Interviewer: A phenylalanine sits in a loop just past one strand of our target, an Asp23/Gls24 family envelope stress response protein from Candidatus Bipolaricaulota.

The target sequence is: MARDEELIGESPEEGQISISRDVIATIAGLAAVDVAGVAPPRGGTMPRGEAVRRLVEVELSEGRVRLALKVGVLYGHAVQEVAQALQTRVKAEVEKMTALPVDEVNVEVVRVVFPEEGRRKGRSS

The starting antibody Fv is: VH: QITLKESGPTLVKPTQTLTLTCTFSGFSLSEEGGFVSWIRQPPGKALEWLALILPNDSTFNNPSLKSRLTVTKDTSKNQVVLTMTNMDPVDTATYYCARNDPPEFSDYWGQGTLVTVSS VL: DIQMTQSPSSLSTSVGDRVTITCRASQGVDDELAWYQQKPGKAPKLLIYEASNLYSGVASRFSGSGSGTDFTFTISSLQPEDVATYFCQQGYGLPWTFGQGTKLEIK

Predicted complex (target, then binder):
Amino acid sequence: MARDEELIGESPEEGQISISRDVIATIAGLAAVDVAGVAPPRGGTMPRGEAVRRLVEVELSEGRVRLALKVGVLYGHAVQEVAQALQTRVKAEVEKMTALPVDEVNVEVVRVVFPEEGRRKGRSS
Amino acid sequence: QITLKESGPTLVKPTQTLTLTCTFSGFSLSEEGGFVSWIRQPPGKALEWLALILPNDSTFNNPSLKSRLTVTKDTSKNQVVLTMTNMDPVDTATYYCARNDPPEFSDYWGQGTLVTVSS
Amino acid sequence: DIQMTQSPSSLSTSVGDRVTITCRASQGVDDELAWYQQKPGKAPKLLIYEASNLYSGVASRFSGSGSGTDFTFTISSLQPEDVATYFCQQGYGLPWTFGQGTKLEIK
């Protein structure tokens, strides 16, 4: 099957390194699920392991990365703070692990998760 | 008895900023907290959800309108305010505010205010 | 965006008849589905929330059922005051979205 990769080597003397979109998505997804206040974009539990790739769309062009995340947010967390933490953490981890520049991390909040204890009354549990 | 009333201009020129105010009666935003939505309905068309403001003042905006929307709450006046920038004739609609209970669904609606965007 | 498709678009029937309107979501929404009634020139009125829960003060001839992607709204015996447009709304994924509406008339 055709590889979903892009060459990142700069000169013949240095050789070539190839990094797949799946590897980038896995790195980004693992970083995203660790951010406080992030919830699954669909019902059920947070994806784990390689399944975290489902949270991430990767655009890799000319050795540069653009990421789009689809996440839910738990009621009670500041959405803007969660989104900024996602952008900061995901960019940092992808750049560290791949050495590819990340031009943007777009965060789309697709759900707000209202736990039963917090619905309407704001009850303590 | 809970009531909501939208107020603001009914005629706006293209590119202008719309500011609508929703005033609550029979319900205290400061004491009871509330989930408040803004919804619009273009003439003869489906309802379109615009935004939600939560009891903790966090907001969620419809991404199709991007950064054009700002929703704020003034609990001392028992009001929620919608600001929508760069108005266009396609934004002509009846605008409603609503209280949501449960948080996802609107159980009390204002009467609506028709906003026409025209030169 | 989660698309909400109602069927039929319009319906004309007799007082006393059973009315059924359906709503289909383009992806699963669990039970996070509401039904609203809207009369001309008026704001919508919440009838059913969370697919099957009758809102307080709403007549018992109204009911809802379904989960996931397929939802049904029923009026057990149509009354003259039920002439209106009916909308479903999903509350599962942002942006929350409404169906296009079903216009109900009496013959």

How should we read the variants?

Designer: The structures and binding effects are all model predictions, and experiments might show something different. HC and LC mark the binder's heavy and light chains, each numbered sequentially. Every variant is made from, and compared with, the best design so far, called the reference. Initially that is the starting Fv, which has no reliable predicted pose on the target.

Interviewer: What does LC Y92->I + LC W96->Q do in CDR-L3?

Designer: It gives a poorer predicted binder. Two aromatic rings give way to a branched aliphatic side chain and an amide. Neither design settles into a dependable pose, so contacts cannot explain the loss.

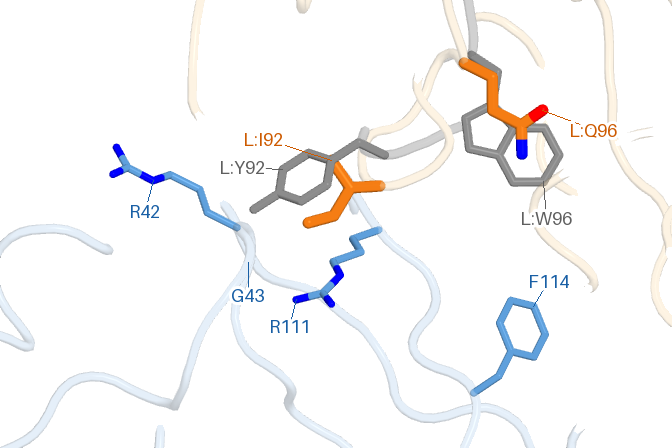
LC Y92->I + LC W96->Q, with old side chains in gray, new ones in orange, and target R42, G43, R111 and F114 in blue. Dashes in these pictures mark polar contacts in a single prediction; the text goes by what most predictions agree on, which may be fewer bonds.

Interviewer: And HC F35->W + HC F60->W + LC L94->I?

Designer: Together they are predicted to be harmful. The rings in CDR-H1 and CDR-H2 grow, and the CDR-L3 side chain branches closer to its backbone. The placement stays uncertain, and no single edit can take the blame.

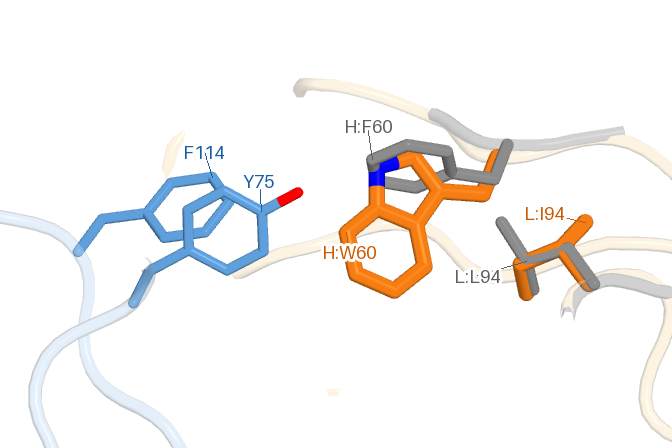
HC F60->W and LC L94->I with target Y75 and F114, the old binder laid onto the new pose.

Interviewer: How about LC G91->Q alone?

Designer: It is predicted to diminish binding. CDR-L3 may need glycine's small size or backbone freedom here, but without a trustworthy pose that is only a guess.

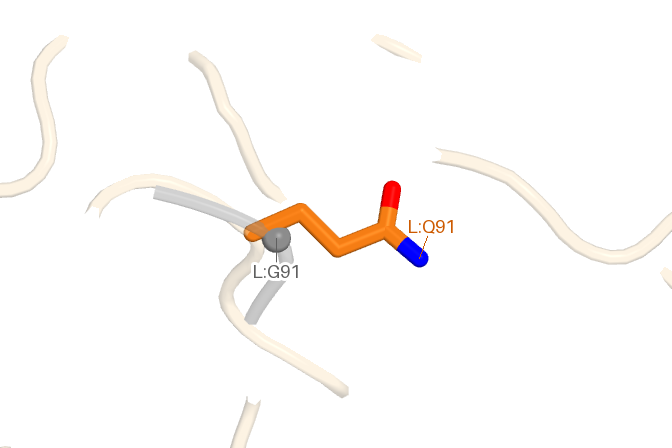
LC G91->Q, with no target residue near enough to draw.

Interviewer: What comes of HC N56->S + LC L94->W?

Designer: The pair is predicted to be damaging, so the starting Fv remains the reference. A polar side chain shrinks in CDR-H2 while a bulky ring enters CDR-L3. There is still no clear interface to interpret.

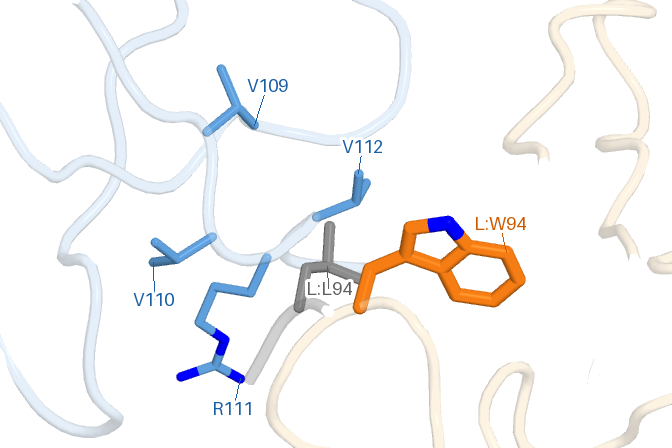
LC L94->W beside target V109, V110, R111 and V112.

Interviewer: What about HC E104->R, a charge reversal in CDR-H3?

Designer: This is a better predicted binder and becomes the reference. A well-defined pose appears, in which HC R104 hydrogen-bonds to the backbone of target V112 and lies against target F114. Arginine can donate a hydrogen bond to a backbone carbonyl, which charged glutamate cannot, and its long side chain suits an aromatic neighbour. Those features probably outweigh the nearby positive charge of target R111.

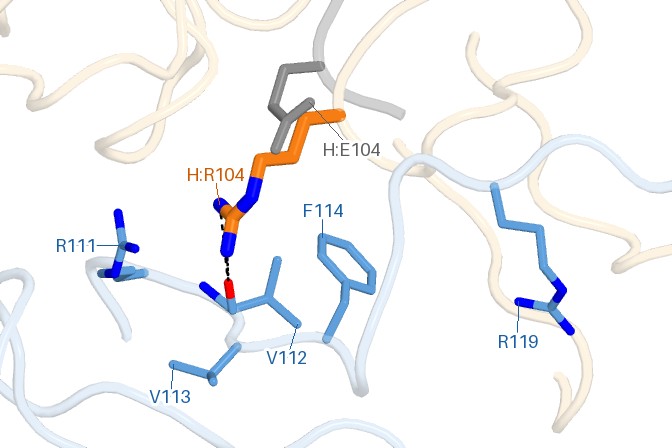
HC E104->R with target R111, V112, V113, F114 and R119.

Interviewer: In the same loop, how does HC D107->N fare?

Designer: It is predicted to be harmful. HC D107 has no lasting contact with the target, yet with the neutral amide the pose becomes uncertain again. The charge may support the shape of CDR-H3, though the contacts do not show this.

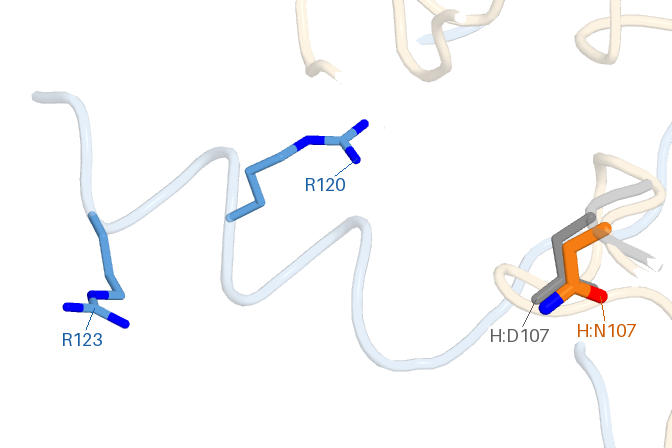
HC D107->N with target R120 and R123.

Interviewer: What happens with HC F35->N + LC L94->I?

Designer: The pair is predicted to be tolerated, with no real gain, and the reference stays. HC F35 rests against target Y75 and F114, whereas asparagine only grazes Y75. LC L94 lies along target V109, V110 and R111; isoleucine keeps just the V110 packing and the backbone-to-backbone hydrogen bond with that residue. That bond needs no particular side chain, which may help the swap pass.

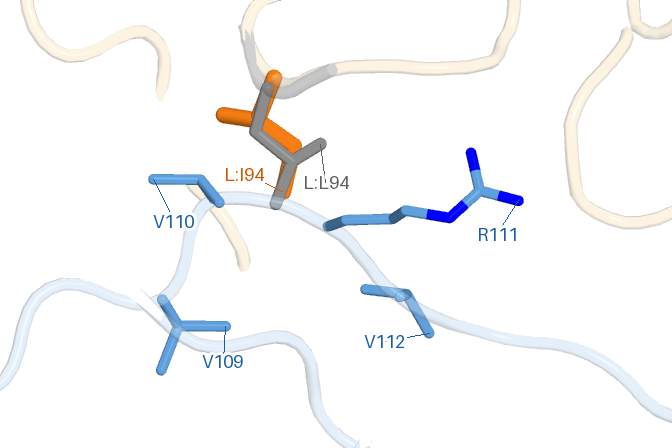
LC L94->I alongside target V109, V110, R111 and V112.

Interviewer: And one position earlier, LC G93->L?

Designer: It is predicted to boost binding and is carried forward. Glycine hardly reaches target V110, while leucine presses against it, so added hydrophobic contact is a likely cause. The pose also shifts: HC R104 gains a salt bridge with target E117, LC E32 comes near that same negative charge, and LC L94 loses its packing against target R111.

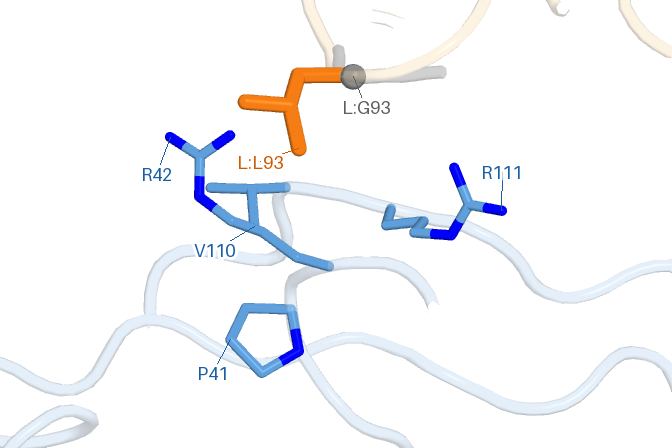
LC G93->L with target P41, R42, V110 and R111.

Interviewer: What is the prediction for HC E31->T + HC P102->G?

Designer: A far poorer predicted binder. Neither original residue, in CDR-H1 and CDR-H3 respectively, steadily touches the target, yet the variant has no reliable pose. Proline restrains a backbone and glycine frees it, so a looser CDR-H3 is plausible, although this pair cannot separate the two edits.

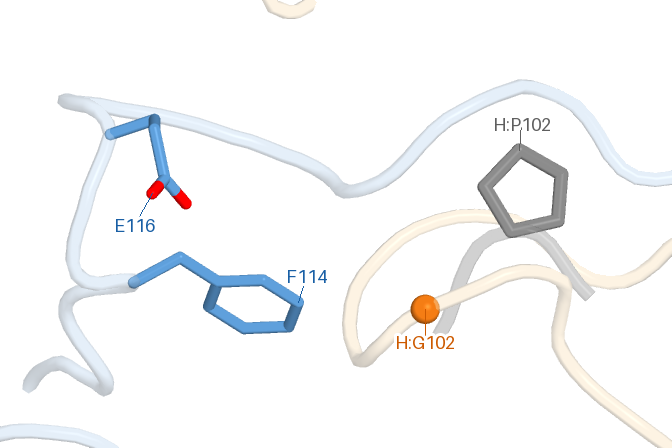
HC P102->G with target F114 and E116.

Interviewer: How does HC E32->R + HC L54->M + HC F60->L compare?

Designer: The set is predicted to be advantageous, and all three edits enter the reference. In CDR-H1, HC R32 gives up the glutamate's faint touch on target Y75. In CDR-H2, HC M54 keeps leucine's contact with that tyrosine, and HC N56 now joins it. HC L60 meets only target V112, where phenylalanine also reached V79 and V109. A flexible methionine and a smaller leucine may let the loop sit better around target Y75, but the credit belongs to the group.

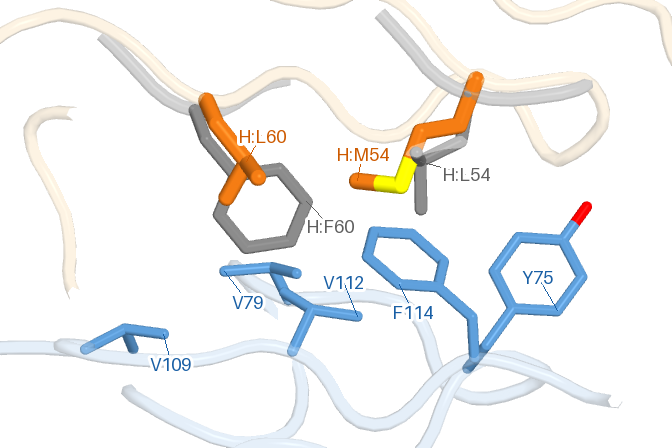
HC F60->L and HC L54->M with target Y75, V79, V109, V112 and F114.

Interviewer: What about HC S58->M + LC D30->N?

Designer: They are predicted to diminish binding. HC S58, in CDR-H2, sits against target V79 and hydrogen-bonds to its backbone. Methionine has no hydroxyl and meets target A78 instead. In CDR-L1, LC N30 loses a glancing contact with target G43. Elsewhere, HC L52 reaches target F114, HC P55 leaves target Y75, and LC Y92 moves its hydrogen bond from the backbone of target G43 to that of R42. Losing the serine's bond is a plausible cost.

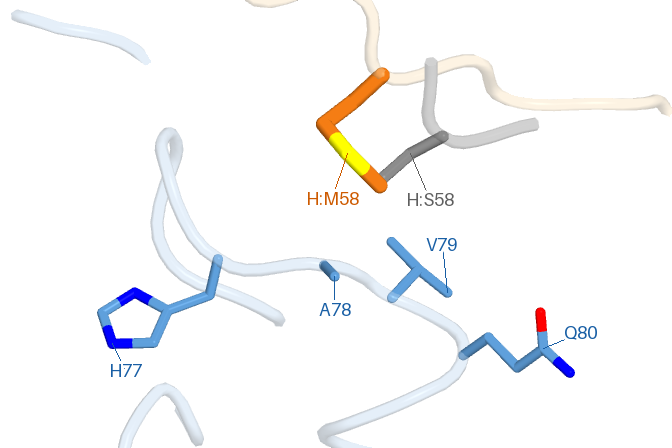
HC S58->M with target H77, A78, V79 and Q80.

Interviewer: Also in CDR-H2, what does HC P55->W do?

Designer: It is predicted to be severely damaging. Tryptophan contacts target Y75 as proline did, but HC M54 and HC N56 both lose that tyrosine. New contacts from HC R32 and the HC G33 backbone to target Y75, and from LC Y49 to target R123, do not compensate. The large ring, or the loss of proline's restraint, probably upsets the fit of the loop.

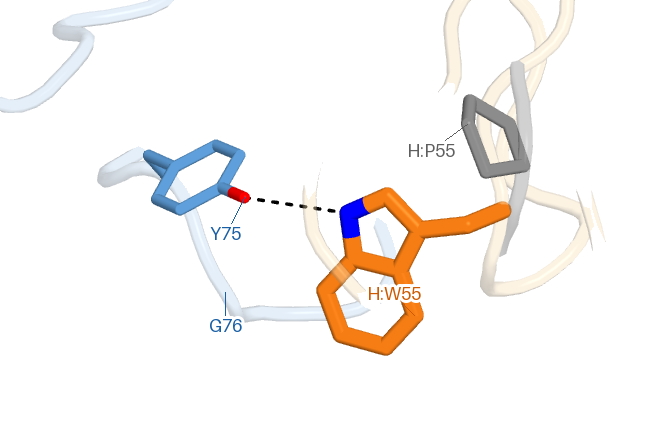
HC P55->W beside target Y75 and G76.

Interviewer: And HC E31->T by itself?

Designer: It is predicted to be harmless but brings no gain, so it is not kept. Neither side chain holds a contact with the target. This points to HC P102->G as the trouble in the earlier pair, although the reference has changed since.

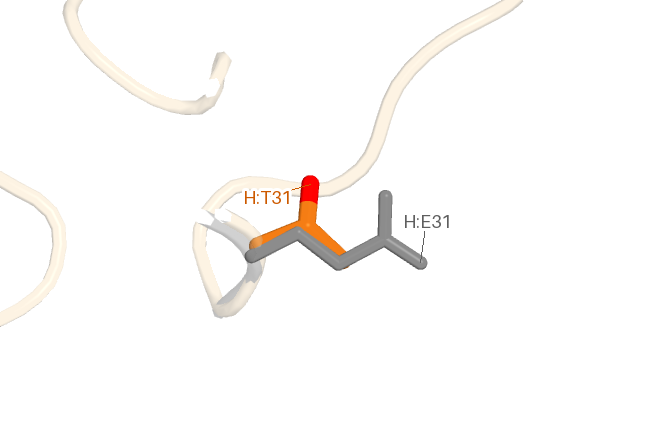
HC E31->T, with no target residue within drawing range.

Interviewer: What about HC E31->T + HC F35->V?

Designer: This pair is predicted to be helpful and makes the new reference. Since threonine alone changes little, valine appears to make the difference. It merely brushes target F114, where phenylalanine lay against both Y75 and F114, but CDR-H2 contacts rearrange. HC M54 adds target V112, HC L60 moves from target V112 to V109, and HC N56 trades target Y75 for a hydrogen bond to the backbone of target H77. Less bulk may let that loop settle. Asparagine gave no gain here in a different combination, so being nonpolar may matter too.

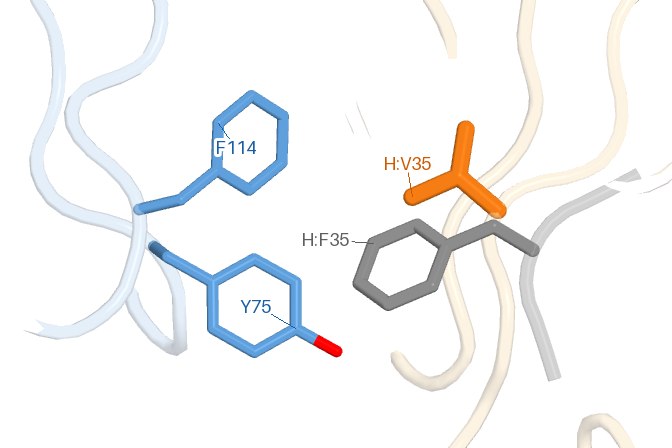
HC F35->V with target Y75 and F114.

Interviewer: How does HC G34->V + HC P102->G + LC D30->E turn out?

Designer: It is predicted to diminish binding sharply. HC V34 and HC G102 make marginal new contacts with target Y75 and F114 respectively, and LC E30 skims target G43 as aspartate did. The pose shifts, LC L93 exchanges target R42 for R111, and LC E32 loses its salt bridge with target R111. Both variants carrying HC P102->G fare very badly, which suggests a structural role for the proline, though that edit never appears alone.

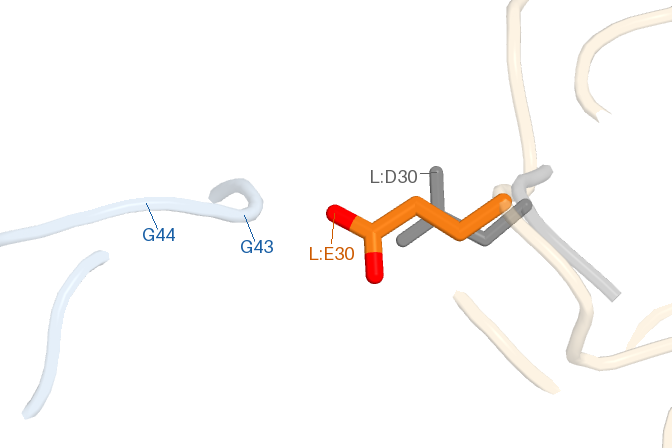
LC D30->E near target G43 and G44.

Interviewer: And HC G34->V + HC D101->R + HC P103->N?

Designer: These are predicted to be tolerated, leaving the reference unchanged. HC positions 34 and 101 have no steady target contact before or after. In CDR-H3, HC N103 lies against target F114 as proline did, while elsewhere HC M54 loses target V112. In this company, then, HC P103 is replaceable, and HC G34->V looks a less likely cause of the previous loss.

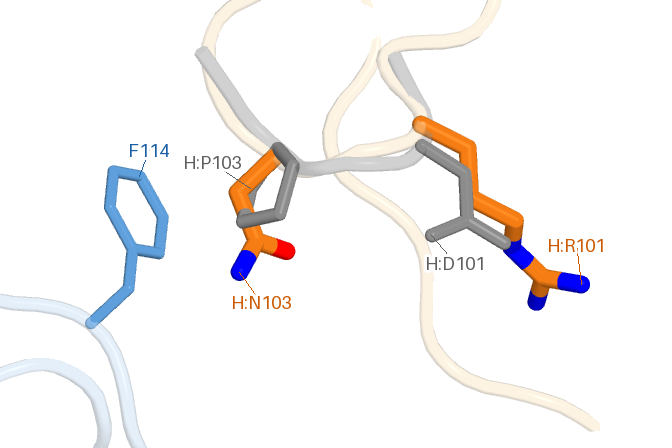
HC D101->R and HC P103->N with target F114.

Interviewer: Which design comes out best overall?

Designer: The one carrying HC E31->T + HC E32->R + HC F35->V + HC L54->M + HC F60->L + HC E104->R + LC G93->L. It is a far better predicted binder than the start, with a confidently modelled interface.

Its sequence is: VH: QITLKESGPTLVKPTQTLTLTCTFSGFSLSTRGGVVSWIRQPPGKALEWLALIMPNDSTLNNPSLKSRLTVTKDTSKNQVVLTMTNMDPVDTATYYCARNDPPRFSDYWGQGTLVTVSS VL: DIQMTQSPSSLSTSVGDRVTITCRASQGVDDELAWYQQKPGKAPKLLIYEASNLYSGVASRFSGSGSGTDFTFTISSLQPEDVATYFCQQGYLLPWTFGQGTKLEIK

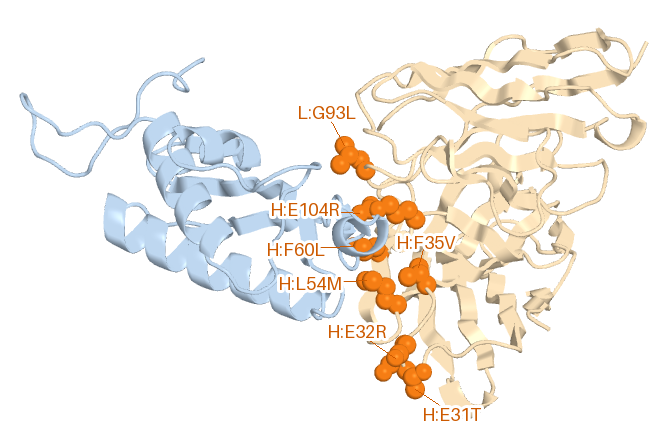
The whole final complex, with the target in pale blue, the binder in pale orange, and side chains that differ from the start as orange spheres.

Interviewer: So what does this target want from a binder?

Designer: The predictions favor hydrogen bonds to its backbone, surrounded by moderately sized nonpolar side chains. Along the target strand, that means arginine at HC 104, bonding to V112 and resting on the nearby F114, and leucines at LC 93 and LC 94 against V110, the latter pairing backbone with backbone. LC Y92 spans target R42, G43 and R111, LC Q27 hydrogen-bonds to target R42, and acidic LC E32 pairs with target R111.

In CDR-H2, they favor HC M54 and HC P55 against target Y75, HC L60 against target V109, and small polar HC N56 and HC S58 for the backbones of target H77 and V79. A compact valine is preferred at HC 35.

They disfavor tryptophan at HC 55, asparagine at HC 107 and, judging from combined edits, methionine at HC 58 and glycine at HC 102. Extra contacts do not by themselves improve predicted binding, and residues with no steady target contact, such as HC P102 and HC D107, can still be worth keeping.